# Fitting a Minibinder to a Nonpolar Patch with a Charged Rim

How does a small helical protein cover a patch of leucines and prolines bordered by aspartates, glutamates and a lysine? Burying nonpolar surface is favorable, but pulling water away from nearby charges is costly. This is the problem posed by our target, a response regulator transcription factor from Azospirillum.

The target sequence, possibly a single domain of the protein: MRTVPTICVVDDDENVRDSLDSLLRSVGMKVCTFPSAEDFISYTGRTDCLITDLNMDGMDGLDLQAALRQRGCTFPIILMTAFPTPVVRNRSLDLGASAFLTKPLDPEDLLNSVESAVEPSSH

The starting binder, 64 residues long: QSESETERVAEKVERLRERYRRGEVSSRRVRRILEFRLNQAYRYAPDAEELRAYLEELAREYPD

Co-folded model of the target and the binder:
Amino acid sequence: MRTVPTICVVDDDENVRDSLDSLLRSVGMKVCTFPSAEDFISYTGRTDCLITDLNMDGMDGLDLQAALRQRGCTFPIILMTAFPTPVVRNRSLDLGASAFLTKPLDPEDLLNSVESAVEPSSH
Amino acid sequence: QSESETERVAEKVERLRERYRRGEVSSRRVRRILEFRLNQAYRYAPDAEELRAYLEELAREYPD
């Protein structure tokens, strides 16, 4: 890993944001957290991978994913939810999600998904 | 009722501890993973008191 990737996290639960921040930093990543999709949409900094909760007030995670793809953003997006359905999973994957994770999150599955998403294609 | 969840998590945690014994992960990383599992259990598995107690006790074995 030649550069330090910036992982952005969107979740309305501060405890979840803090635990993801701590976990991801423990493997050498930079982390930016946001309490809403709207706050992330306004963010203009670096994003190497986005992890977003699906079920949020206002703009939900699928809305966020669709809006980012409409804007031409190509960074990997990982969705997480406590209430998965096949329709939502298929929609997220059709929009190009790199992973769809079910809460309670398995930290090793999460780390593997993020590391795969930000890994250079060669070397 | 939460016994199969505790057993499933315990299996994954034991594999993590084996990696620690082989020197593949640090004590700090093991502790962060266990604390993350505890947070997830607290937030998304509210009836999992046995699982939370297990994770709390185990995390103490891995100092930062």

All structures and binding effects here come from computation, not from experiment. Each mutant is made from the working design, the best one so far, and compared with it. Target residues are always labelled as such, and all others belong to the binder.

## 1. R37A

Q: R37, on helix 2, forms a salt bridge with target D106 and rests against target P107. What does R37A do?

A: The mutant underperforms in silico and is set aside. Alanine still touches target P107, and F36 gains a contact with target L110, but the salt bridge is gone. That lost charge pair is the likely cost.

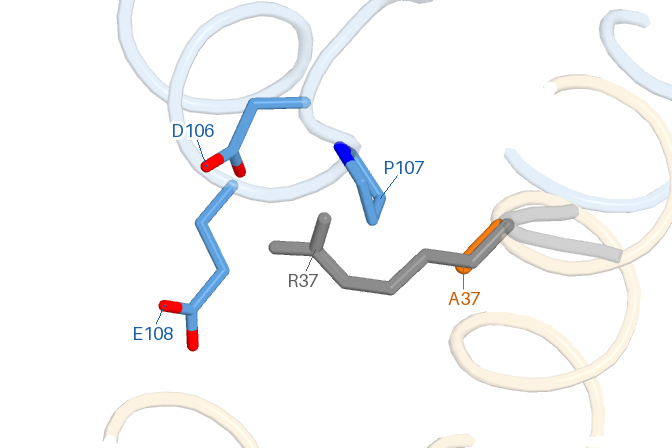
R37A near target D106, P107 and E108, with the old side chain gray, the new one orange and target residues blue. These views use one predicted model apiece and draw its polar contacts as dashes; a bond that most other predictions lack is treated as absent in the text.

## 2. L16V

Q: L16, on helix 1, only grazes target E108. How does L16V fare?

A: It is far inferior by the score. Valine grazes the same residue, while K12, N39 and Y44 each lose some packing and R28 gains some. The local contact does not explain so large an effect; perhaps the shorter, branched valine supports the binder's helices poorly.

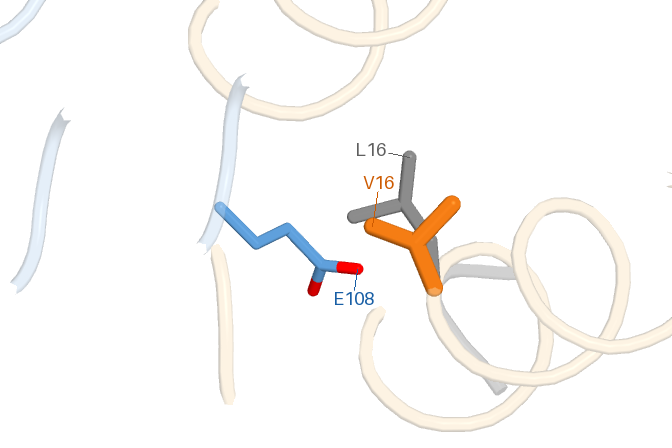
L16V beside target E108.

## 3. K12R/R28H/Q40E

Q: K12 pairs with target D106, R28 has no lasting partner, and Q40 lies against target P104 and L105, hydrogen bonding to the latter's backbone. What follows from K12R/R28H/Q40E?

A: This mutant outperforms the start in silico and becomes the working design. R12 bridges to target D106 and D109, H28 brushes target S26, and E40 keeps the backbone hydrogen bond. R37 also gains a salt bridge with target E108. Fuller pairing with the acidic rim may help, but this comparison cannot credit any single replacement.

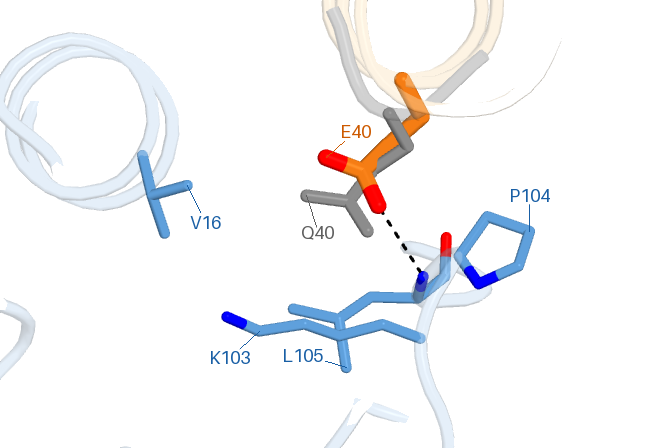
Q40E with target V16, K103, P104 and L105.

## 4. R12K

Q: R12 now pairs with target D106 and D109. What happens when R12K restores the lysine?

A: The score is essentially unchanged, and the working design keeps R12. Lysine holds target D106 but lets go of target D109. The extra bridge therefore seems dispensable, which points to R28H, Q40E or both as the source of the preceding gain.

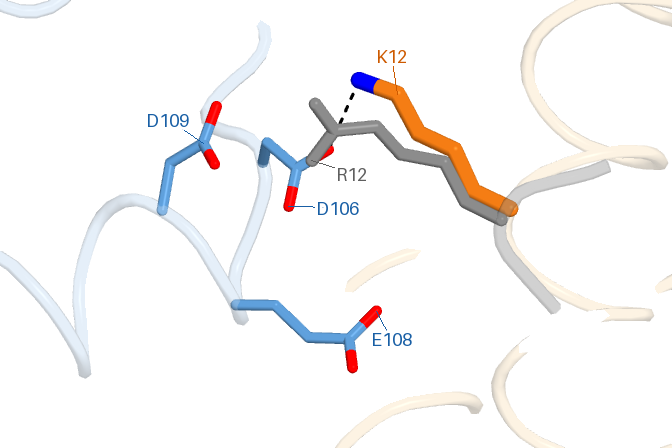
R12K near target D106, E108 and D109.

## 5. Y44E

Q: Y44, on helix 2, lies against target K103 and P104 and hydrogen bonds to that lysine. How does Y44E compare?

A: A much weaker binder is expected, so Y44 stays. Although glutamate could in principle pair with lysine, it finds no stable partner, and F36 loses contact with target L20 and L105. The ring probably helps seat this end of the helix on the target loop.

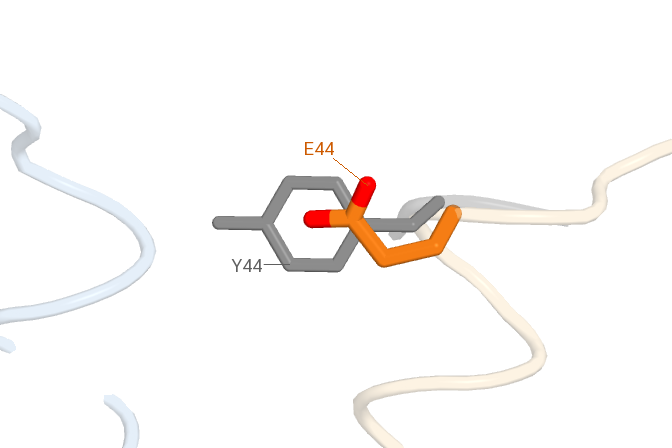
Y44E, with the old binder laid onto the new pose.

## 6. I33R

Q: I33, on helix 2, touches target P107 and E108. What is the effect of I33R?

A: In silico it underperforms badly, and I33 is retained. Arginine does form a salt bridge with target E108, but the binder shifts: R19 and R37 lose their bridges to that glutamate, and R29 leaves target V27. Crowding of positive charge is a plausible cause, since R29 and R37 each lie one helical turn away.

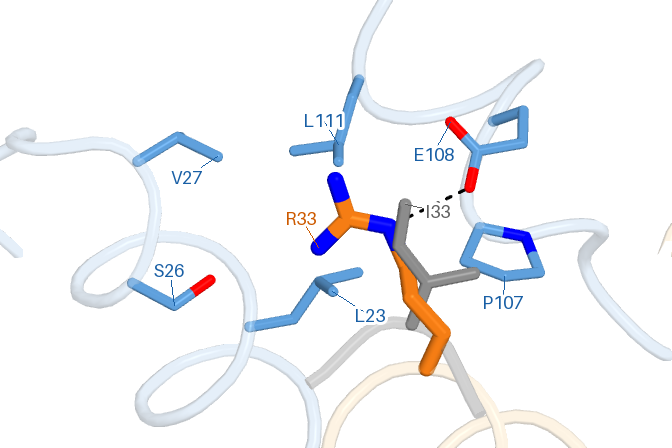
I33R among target L23, S26, V27, P107, E108 and L111.

## 7. R29E

Q: R29, on helix 2, leans on target V27 and pairs with target E115. What does the charge reversal R29E bring?

A: The mutant is superior by the score and is carried forward. E29 only skims target S26 and V27, and the salt bridge is lost, so the contacts do not account for the gain. Glutamate may instead ease repulsion within this arginine-rich helix.

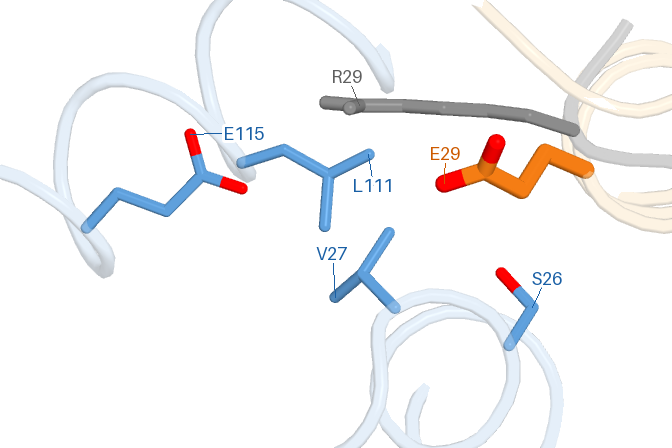
R29E with target S26, V27, L111 and E115.

## 8. H28F/E40W/A53R

Q: H28 touches target S26, E40 meets target P104 and the backbone of target L105, and A53 on helix 3 has no regular target contact. How does H28F/E40W/A53R do?

A: It is expected to bind far more weakly and is dropped. No reliable arrangement of the complex emerges, so new contacts cannot be read. Tryptophan may be too bulky beside the target loop, though the other replacements could share the blame.

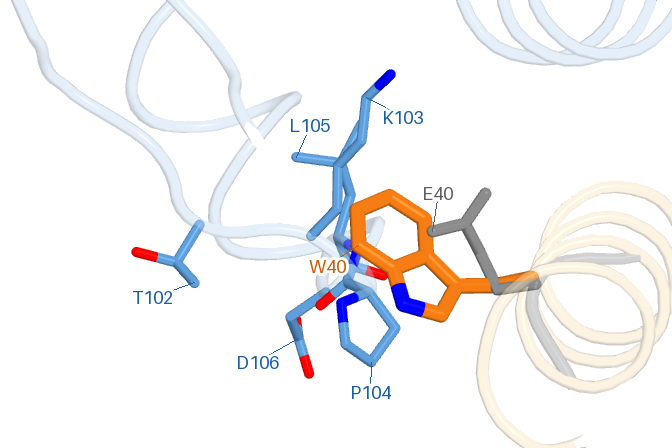
E40W laid onto the earlier design's pose, beside target T102 through D106.

## 9. R19K/N39Y/R43K

Q: R19 on helix 1 pairs with target E108. On helix 2, N39 and R43 hydrogen bond to target S19, and R43 also engages target N15 and V16. What about R19K/N39Y/R43K?

A: By the score it is greatly inferior, and the working design stands. The binder's placement becomes uncertain. Lysine keeps arginine's charge but has less reach and fewer hydrogen-bond donors, while tyrosine needs more room than asparagine; any of these could matter.

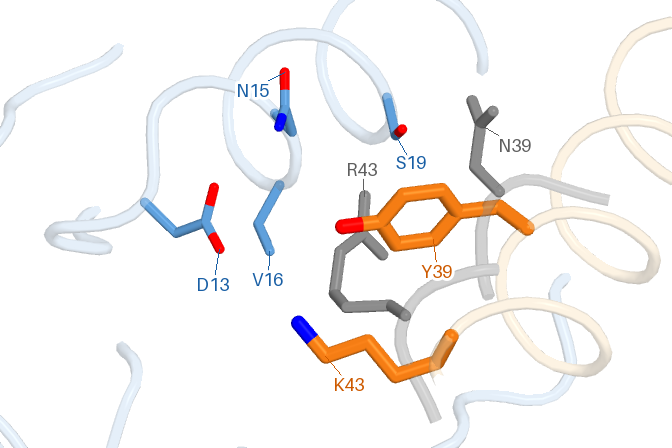
R43K and N39Y laid onto the earlier design's pose, near target D13, N15, V16 and S19.

## 10. R37M

Q: R37 currently bridges to target D106 and E108 while resting on target P107. Where does R37M leave the design?

A: It underperforms by a wide margin in silico. Methionine preserves the proline contact but neither salt bridge, and R12 and I33 lose contacts too. A new bridge from R43 to target D13 does not compensate. Length without charge appears insufficient here.

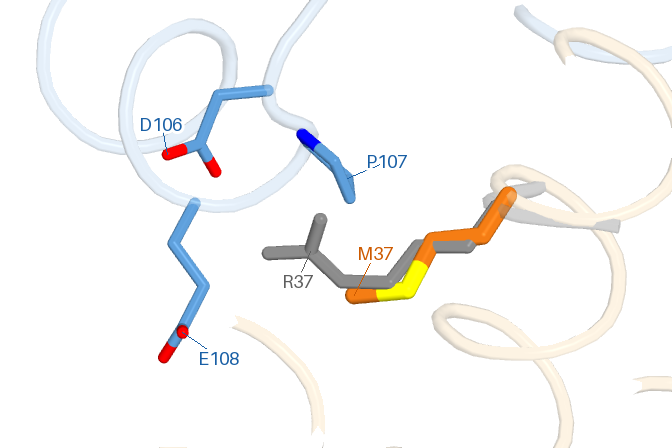
R37M beside target D106, P107 and E108.

## 11. Y44L

Q: Y44 covers target K103 and P104. What results from the nonpolar replacement Y44L?

A: The prediction is for much weaker binding, and tyrosine remains. Leucine makes no persistent contact, and neighboring R43 loses interactions with target N15, V16 and S19. Since glutamate also disengages, the position seems to need the reach and flat face of a ring.

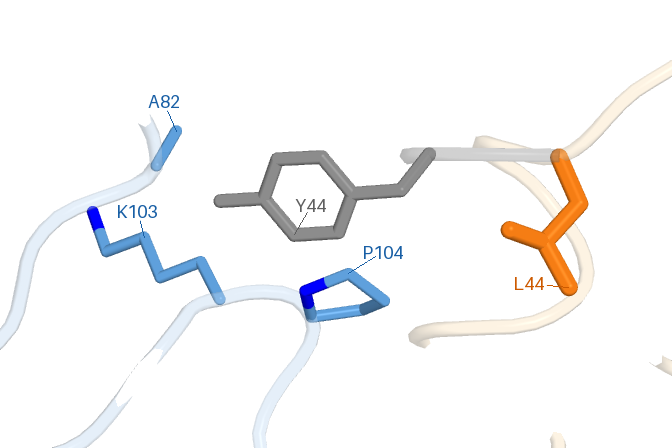
Y44L with target A82, K103 and P104.

## 12. R17Q/N39F/Y44E

Q: R17 on helix 1 has no consistent target partner, N39 hydrogen bonds to target S19, and Y44 sits on target K103 and P104. How does R17Q/N39F/Y44E fare?

A: It is far inferior by the score and is discarded. The complex cannot be modelled with confidence. Y44E, already damaging alone, is a likely contributor, so little can be concluded about the other two replacements.

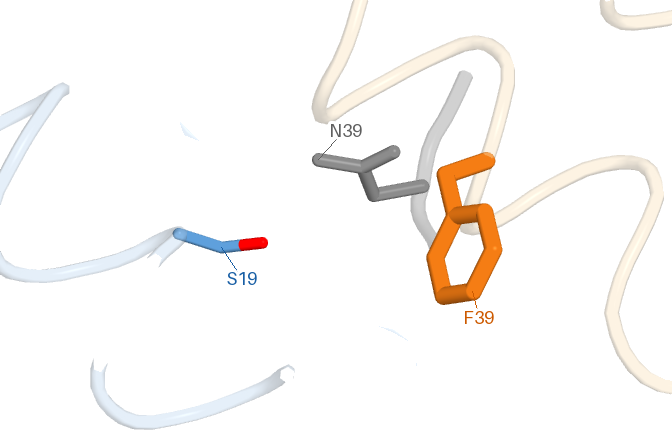
N39F laid onto the earlier design's pose, next to target S19.

## 13. I33R

Q: In the present working design, I33 touches target P107, E108 and L111. What does I33R do here?

A: It outperforms the working design in silico and takes its place. R33 lies against target P107 and pairs with target E108, which R37 releases. E40 gains contact with target L105 and Y44 with target A82, while R43 trades its hydrogen bonds to target N15 and S19 for a salt bridge with target D13.

This sequence differs from mutant 6 only at position 29. With glutamate instead of arginine one turn away, the new positive charge is probably easier to accommodate. The value of a replacement can depend on its neighbors.

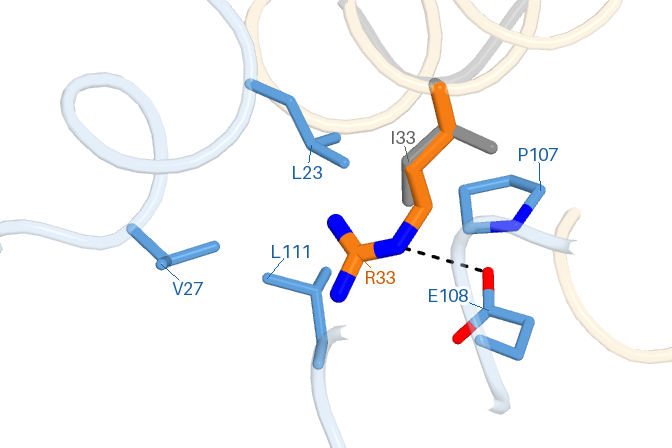
I33R among target L23, V27, P107, E108 and L111.

## 14. L16F/R33D/E40Y

Q: L16 grazes target E108, R33 pairs with it, and E40 holds the loop at target P104 and L105. What comes of L16F/R33D/E40Y?

A: We expect a far weaker binder, and none of the replacements is kept. There is no trustworthy model of its contacts. Aspartate might repel target E108, and either new ring might fit poorly, but these effects cannot be separated.

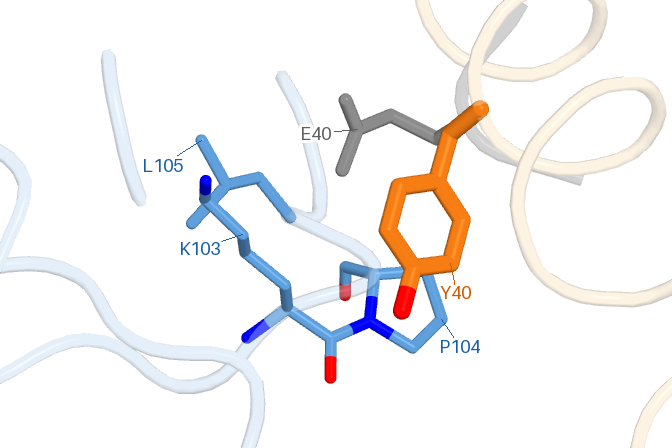
E40Y laid onto the earlier design's pose, with target K103, P104 and L105.

## 15. V9I

Q: V9, on helix 1, makes no sustained contact with the target. How does V9I compare?

A: The two designs are about level in silico, so V9 stays. Isoleucine does not engage the target either, and the binder apparently has room for the extra carbon.

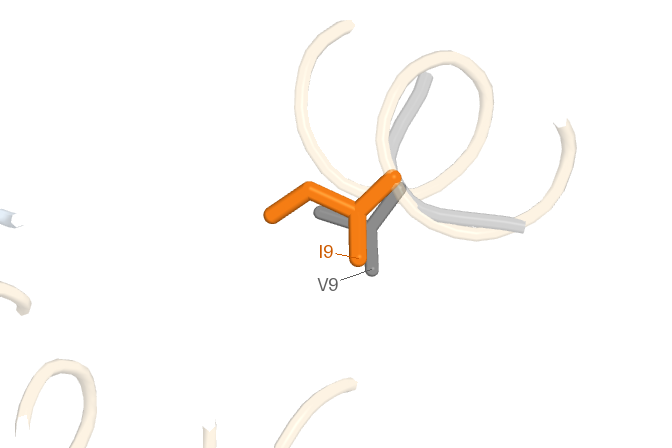
V9I on the binder.

## 16. R19A/R37V/Y44F

Q: R19 pairs with target E108 and R37 with target D106. Y44 contacts target A82, K103 and P104, hydrogen bonding to the lysine. What does R19A/R37V/Y44F do?

A: The mutant heavily underperforms in silico and is not adopted. F44 keeps the ring's packing and V37 still touches target P107, but both salt bridges and the hydrogen bond vanish. Those polar losses probably matter, in proportions this mutant cannot reveal.

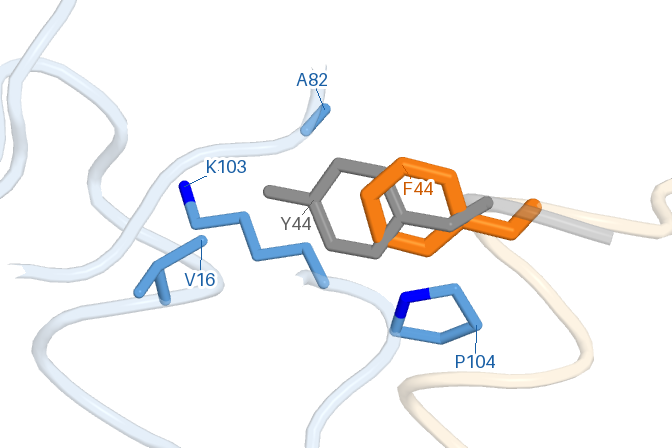
Y44F with target V16, A82, K103 and P104.

## 17. F36S/R37Q/R43N

Q: F36, in the middle of helix 2, nestles among target S19, L20, L23, L105 and P107. R37 pairs with target D106, and R43 with target D13. What follows from F36S/R37Q/R43N?

A: Predicted binding is much weaker, and the working design is unchanged. The binder has no dependable position on the target. Removing the central ring and two flanking charges together plausibly leaves too little to hold it.

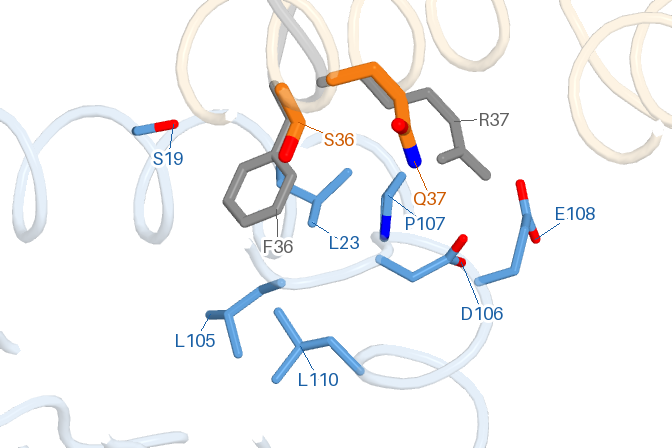
F36S and R37Q laid onto the earlier design's pose, near target S19, L23, L105, D106 and P107.

## 18. E29D/F36Y/Y44F

Q: E29 skims target S26 and V27, F36 occupies the leucine-rich patch, and Y44 lies on target A82, K103 and P104. How does E29D/F36Y/Y44F fare?

A: Conservative as each replacement looks, the mutant is far inferior by the score and is left behind. Its binding geometry is uncertain. Burying a hydroxyl at position 36 could be costly, though the shorter acid at 29 or the missing hydroxyl at 44 may contribute.

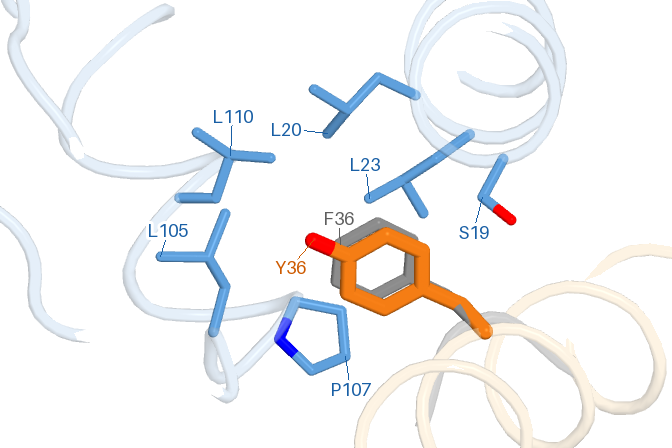
F36Y among target S19, L20, L23, L105, P107 and L110.

## 19. R37V

Q: R37 pairs with target D106 and rests on target P107. What does R37V do alone?

A: It underperforms sharply in silico, so R37 is kept. Valine retains the proline contact without the salt bridge, and R12 loses target D109. As with alanine and methionine, the missing charge is the likely cause, and this replacement could explain much of the loss in mutant 16.

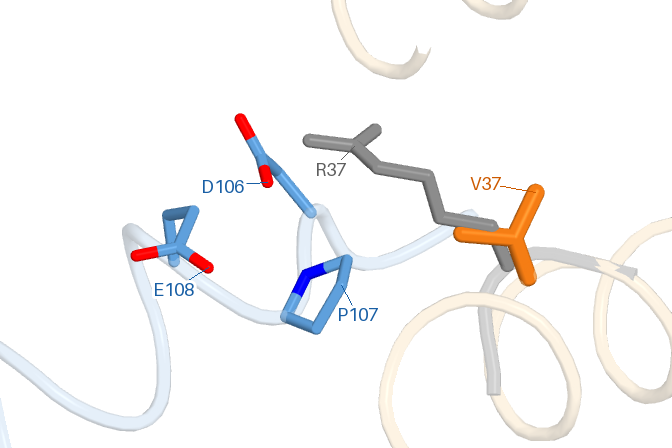
R37V beside target D106, P107 and E108.

## What this target wants from a binder

The best design is mutant 13, which carries K12R/R28H/R29E/I33R/Q40E. It is expected to be a much stronger binder than the start, and its interface is predicted with confidence.

Its sequence: QSESETERVAERVERLRERYRRGEVSSHEVRRRLEFRLNEAYRYAPDAEELRAYLEELAREYPD

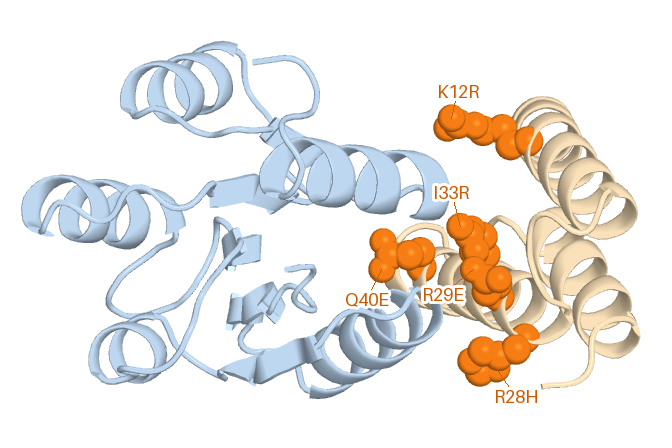
The final complex, with the target pale blue, the binder pale orange and side chains that differ from the start as orange spheres.

The predictions favor an interface carried by helix 2 and its two aromatic rings. F36 covers the patch formed by target L20, L23, L105 and P107, although it is never replaced alone. Y44 lies over target A82, K103 and P104, where neither leucine nor glutamate substitutes for it. Between the rings, E40 hydrogen bonds to the backbone of target L105.

Around this center, they favor positive side chains facing the target's acids. The evidence is clearest for R37 opposite target D106. R19 and R33 pair with target E108, R43 pairs with target D13, and position 12 accepts lysine or arginine. Placement seems to matter more than total charge, because glutamate is preferred to arginine at 29, and R33 helps only once that replacement is made.

The predictions disfavor uncharged side chains at 37, loss of the ring at 44, valine at 16, and arginines at both 29 and 33. Aromatic residues at 39 or 40 and hydroxyl-bearing ones at 36 also look best avoided, though that evidence comes only from mutants with several replacements.